The target was a cell wall protein from Trichodelitschia bisporula.

Target sequence: MRFSVTSLLTFSSLAFSLPIEQQPNANPTETAIQQTTRGLKTLSNSLNALTARNADVVSLSSQIMRNGNGLTSIMREGAYQVRRGPDLNVNEALFLTQPVNDMITQTQQTTQSWSASKRIIIGSGGKTVTLNILNDHLAAAAEFSDAMVAKMPALAKSTAQLYGTRAKMLIETAINEFKRS

Starting minibinder sequence: MASSSLSDRQNKKFEKYQSNAKKAAEAYKKVKANADDDDDEDDDLLELALQRFDSASEKLMDFLIELRDD

Modelled complex:
Amino acid sequence: MRFSVTSLLTFSSLAFSLPIEQQPNANPTETAIQQTTRGLKTLSNSLNALTARNADVVSLSSQIMRNGNGLTSIMREGAYQVRRGPDLNVNEALFLTQPVNDMITQTQQTTQSWSASKRIIIGSGGKTVTLNILNDHLAAAAEFSDAMVAKMPALAKSTAQLYGTRAKMLIETAINEFKRS
Amino acid sequence: MASSSLSDRQNKKFEKYQSNAKKAAEAYKKVKANADDDDDEDDDLLELALQRFDSASEKLMDFLIELRDD
Repeated sequence: MRFSVTSLLTFSSLAFSLPIEQQPNANPTETAIQQTTRGLKTLSNSLNALTARNADVVSLSSQIMRNGNGLTSIMREGAYQVRRGPDLNVNEALFLTQPVNDMITQTQQTTQSWSASKRIIIGSGGKTVTLNILNDHLAAAAEFSDAMVAKMPALAKSTAQLYGTRAKMLIETAINEFKRS
Repeated sequence: MASSSLSDRQNKKFEKYQSNAKKAAEAYKKVKANADDDDDEDDDLLELALQRFDSASEKLMDFLIELRDD
């Protein structure tokens, strides 16, 4: 009877559902990905609130700045923890497929939230601050991607680079939209 | 015969999906390198190239998730 990859991944999903997110594990890369995804979702939610009828633009702008800078910190801390962690074998790299997919999906959604909020942000005088946040995100995403690639088994390094490239390209799309406005 | 965790058929599919995603990423890089900052048509070309890379990388991800579930 073959071992199923599904059986190996089930444990990681259970760890995600714990009420306290201080669960130690041997693979800090999964934790860093999950924390980055949560930071992206928090930022997206604050951006989406900006487009609501009767939005408190001053309060939400402060919240967006905190969430934007917080996401930079999450990614940079994630890169640091990934580099300190163990090298991954092939099975461990395969366990990251769903977490990576979730992170890329949330990156797309957060890029869409930036785009939807663009006119309000620019009209409120937030263009330069937003470009600074997005450039910090791009640099931090590159650091996180490089850390992940460094820990991947040789077989998976090319694939990890592709998904790191996809995340960076999505952030660049948001940067370009704000630059051209 | 030495057994691996991936069959020859699975390895060929992996290489095909990875190659398609690599080609789409290279196409994006070329469009970006040739793009002029002040040309709106170049913005449209960049968006199309990103959409094609998103599609190719999504197919690769679906394959990897299928492998994980085997």

Every structure and outcome here reflects how a computer prediction saw the interface, and none was measured in a laboratory.

The first variant changed the binder's Y to W at position 28, in helix 1, and S to T at position 57, in helix 2. The calculation favored it, and it became the running best. W28 lay against target M169, as the tyrosine had. T57 kept the serine's hydrogen bonds to target Y163 and R166 and added packing against both. Threonine's extra methyl group may have filled space there, although either mutation could have supplied the gain.

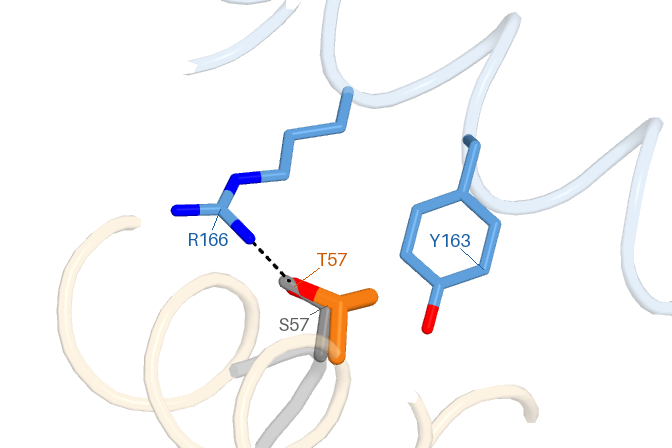
S to T at binder position 57 beside target Y163 and R166, with the old side chain gray, the new one orange and target residues blue. These views use one predicted model apiece and draw its polar contacts as dashes; the text goes by what most predictions agree on, which may be fewer bonds.

Next came W to S at position 28 and L to I at position 60. This pair was disfavored and dropped. W28 had rested on target M169 and L60 on target Y163, but the variant could not be placed reliably on the target. Losing a large ring or introducing a branch near the helix backbone could each have been responsible.

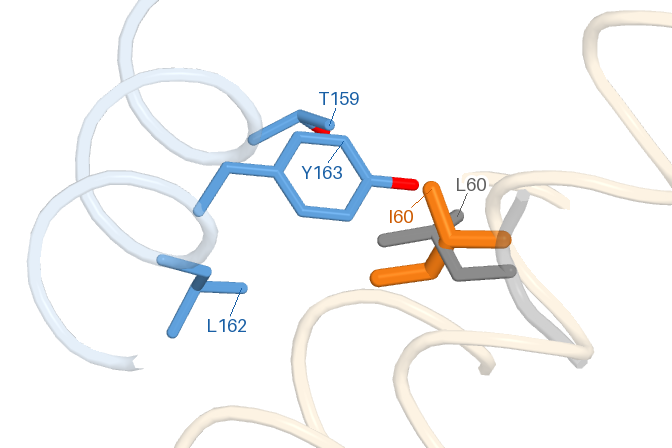
L to I at binder position 60, near target T159, L162 and Y163.

A variant combined A to V at position 2, L to T at position 50 and E to Y at position 58. The calculation had no preference, so the running best stood. V2, in the opening loop, grazed target L155, and the smaller T50 still met target M169. Y58 replaced a salt bridge to target R166 with only a glancing contact, suggesting that this bridge was dispensable or its loss offset.

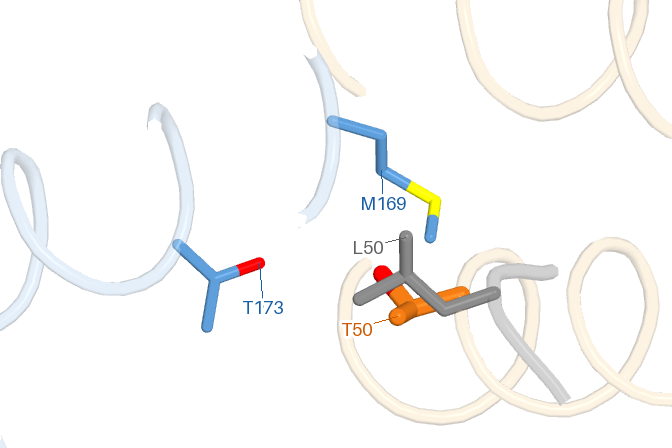
L to T at binder position 50, near target M169 and T173.

A to V at position 21 was paired with I to L at position 65. The variant was strongly disfavored and set aside. A21 had sat against target L162, while I65 had only brushed target T97 and Q98. No dependable binding arrangement emerged. Valine may have crowded a spot that fitted alanine, though it was not tested alone.

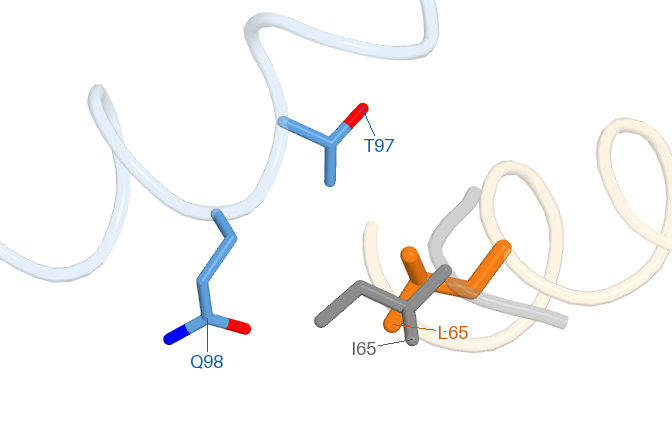
I to L at binder position 65, near target T97 and Q98.

D to M at position 43 and L to A at position 67, both in helix 2, left the assessment about level and were not kept. Methionine exchanged a salt bridge with target R180 for packing against it, plausible because arginine has a hydrocarbon stem beneath its charged tip. Neither residue at position 67 held a consistent target contact.

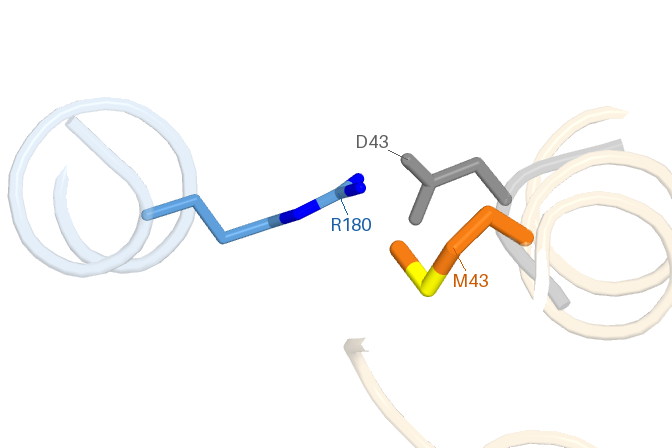
D to M at binder position 43, beside target R180.

The following variant carried A to I at position 2 and L to F at position 60. The calculation strongly disfavored it, and it was discarded. A2 had made no lasting contact, whereas L60 had lain against target Y163. The variant's placement was too uncertain to read new contacts. Since valine had been tolerated at position 2, suspicion fell on the bulky ring at position 60.

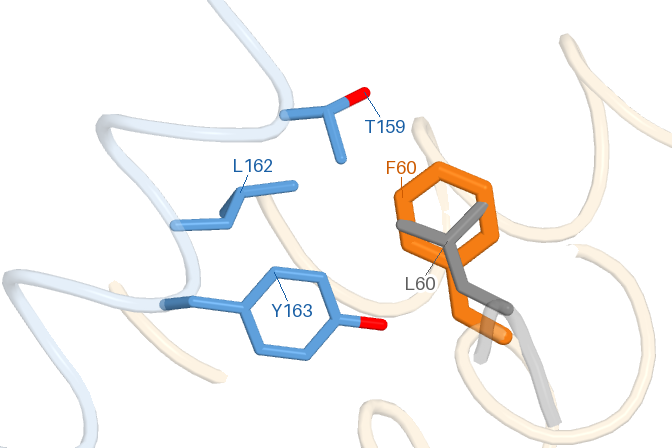
L to F at binder position 60, near target T159, L162 and Y163.

Q to E at position 18 with I to T at position 65 was neither favored nor disfavored, and the running best remained. In helix 1, E18 retained glutamine's hydrogen bond to target T159 and also bonded to its backbone and to target S158. T65 only skimmed target T97. The extra hydrogen bonds brought no net gain, perhaps because a charged group pays to shed water.

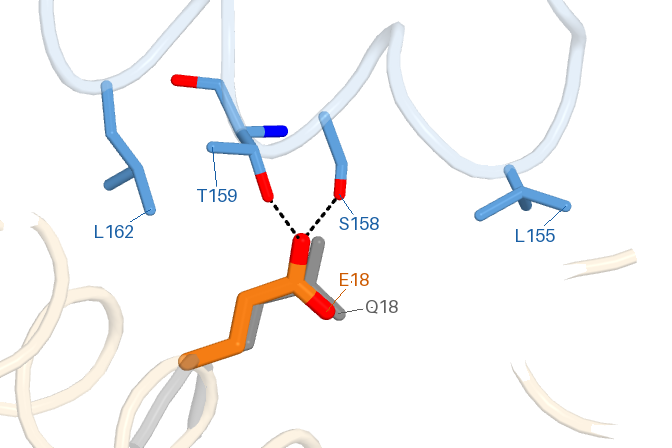
Q to E at binder position 18, among target L155, S158, T159 and L162.

I to F at position 65 was tried alone. It was strongly favored by the calculation and became the running best. Where isoleucine had scarcely reached target T97 and Q98, phenylalanine packed against both and against target N101. Nearby, binder L64 switched from target T97 to Y163, and binder L67 gained target L94. Here the credit belonged to one mutation, whose broad ring probably covered a surface that shorter side chains had left open. Even polar residues offer carbon atoms for such packing.

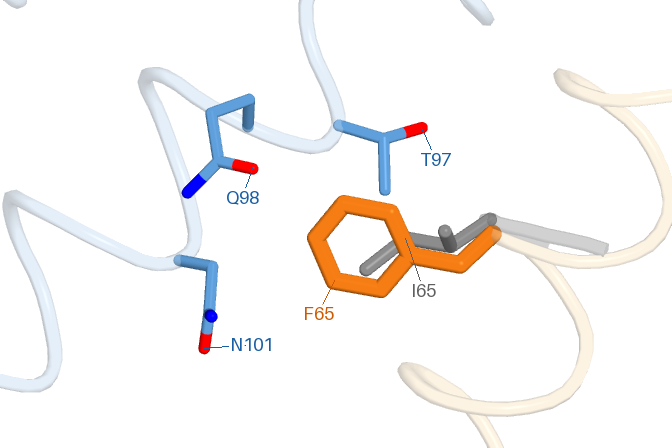
I to F at binder position 65, against target T97, Q98 and N101.

K to N at position 29 and L to F at position 50 made little difference and were not adopted. Position 29 remained without a stable target contact. F50 added target L170 to the existing contact with M169, but binder D37 lost its backbone hydrogen bond to target R180 and binder D54 stopped packing against target R166. The gains and losses may have cancelled.

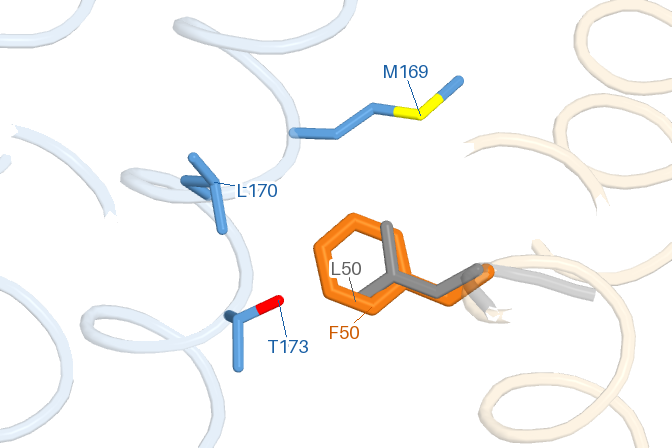
L to F at binder position 50, near target M169, L170 and T173.

Two charges were then reversed: D to K at position 54 and E to R at position 58. The calculation strongly disfavored the result, leaving the running best in place. K54 packed against target R166 and M169 and made a backbone hydrogen bond to R166, but aspartate's salt bridge was gone. R58, like the glutamate, hardly met R166. Binder D37 also lost its bond to target R180, and binder F53 left target L162. Two positive side chains beside an arginine probably caused repulsion.

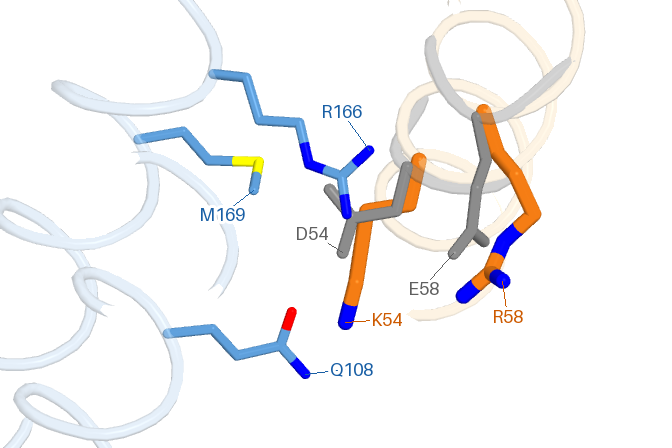
D to K at binder position 54 and E to R at position 58, near target Q108, R166 and M169.

Another variant made W to Y at position 28, D to V at position 37 and E to D at position 58. It was favored, and all three were carried forward. The restored tyrosine kept target M169 but gave up tryptophan's packing on E172, and binder L60 lost target T159. V37, in the loop between the helices, preserved the backbone hydrogen bond to target R180. D58 formed a salt bridge with target R166, which glutamate had only grazed. That bridge was a plausible contributor, though its effect was not isolated.

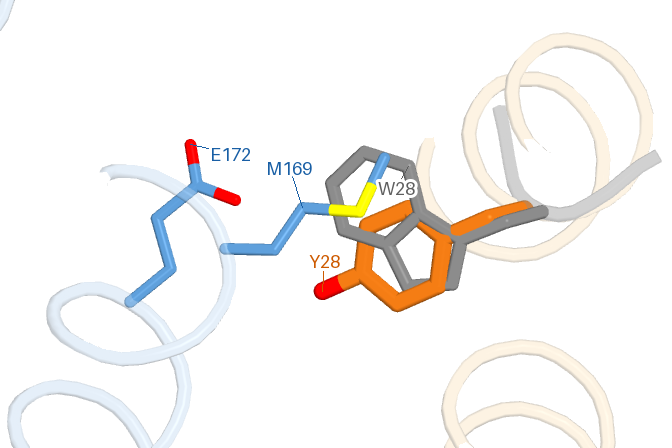
W to Y at binder position 28, beside target M169 and E172.

F to V at position 14 together with F to L at position 65 was disfavored and not retained. V14, in helix 1, lost the ring's contact with target L155. L65 held target T97 and Q98 but no longer reached N101. Contacts shifted elsewhere too, including the loss of binder L67 from target L94. Both mutations shrank an aromatic side chain, so reduced coverage at either site could explain the decline.

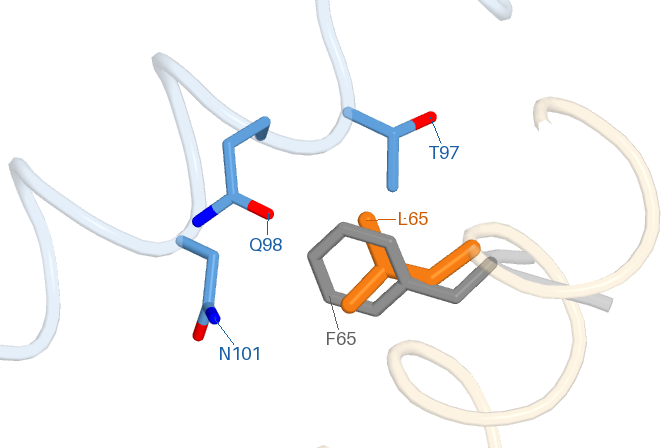
F to L at binder position 65, near target T97, Q98 and N101.

S to K at position 3 was combined with D to M at position 43. The calculation favored this variant, making it the running best. Unlike the serine, K3 lightly touched target V90, N91 and L94. M43 extended the packing from target R180 to N176. Binder Y28 gained a hydrogen bond to target E172, and binder D38 bonded to target S181. Because M43 had earlier appeared in a neutral variant, the benefit may have depended on K3 or on other differences between the designs.

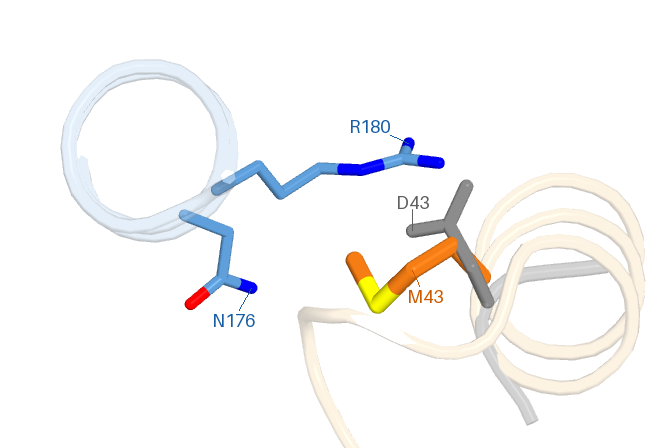
D to M at binder position 43, against target N176 and R180.

K to R at position 22 and D to Y at position 58 were disfavored as a pair and left behind. K22 had hydrogen-bonded to target S158 and lain along target L162, but arginine made only faint contact with either. Y58 gave up the salt bridge to target R166, although binder T57 gained packing there. Tyrosine had been tolerated at position 58 before, so the loss at position 22 may have mattered.

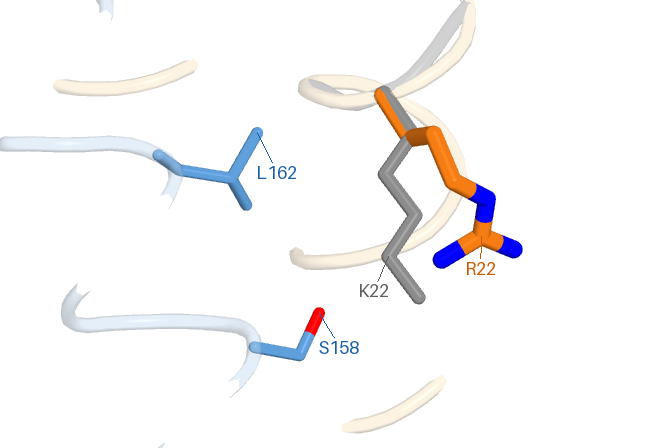
K to R at binder position 22, near target S158 and L162.

F to M at position 53 with D to A at position 54 drew no clear preference, and the running best was unchanged. M53 kept target L162, T165 and M169 but lost R166. A54 replaced packing and a salt bridge to target R166 with a backbone hydrogen bond. Binder L6 and M61 lost target L155 and V100, respectively. The contacts did not explain the even outcome, though binder D58 may have sufficed to balance the arginine's charge.

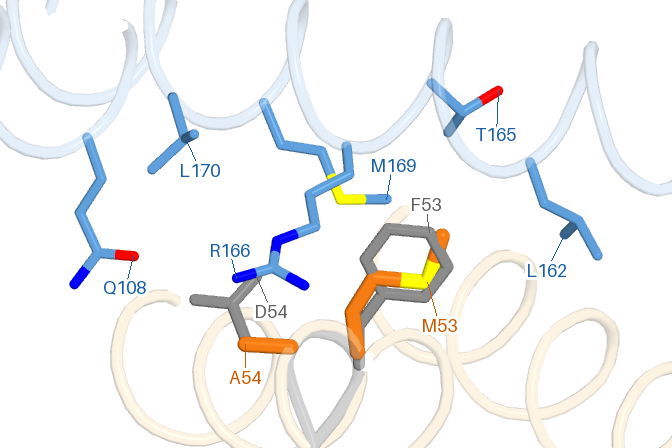
F to M at binder position 53 and D to A at position 54, near target Q108, L162, T165, R166, M169 and L170.

The best design overall was the variant that introduced K3 and M43, which also carried V37, T57, D58 and F65. It was strongly favored over the start, and its interface was predicted with confidence.

Final sequence: MAKSSLSDRQNKKFEKYQSNAKKAAEAYKKVKANADVDDDEDMDLLELALQRFDSATDKLMDFLFELRDD

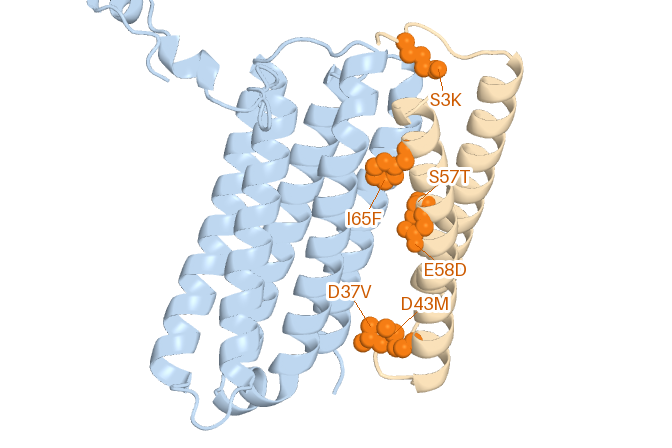
The final complex, with the target pale blue, the binder pale orange and side chains that differ from the start as orange spheres.

For this target, the predictions most clearly favored an aromatic ring at binder position 65, covering target T97, Q98 and N101. The center of the modelled interface rested on binder T57, L60 and M61 around target Y163, and on F53 or a similarly hydrophobic residue across target L162, T165 and M169. Acidic residues at binder positions 54 and 58 suited target R166, though neither bridge appeared indispensable. Helix 1 supplied a ring at position 14 for target L155, a small A21 and a long K22 beside target L162, and a ring at position 28 for target M169. Binder V37, D38 and M43 engaged the target's end, from N176 to S181.

The predictions argued most strongly against paired positive charges beside target R166. With less certainty, since these mutations came in pairs, they also discouraged replacing binder L60 or K22, enlarging A21, and shrinking the rings at positions 14, 28 and 65.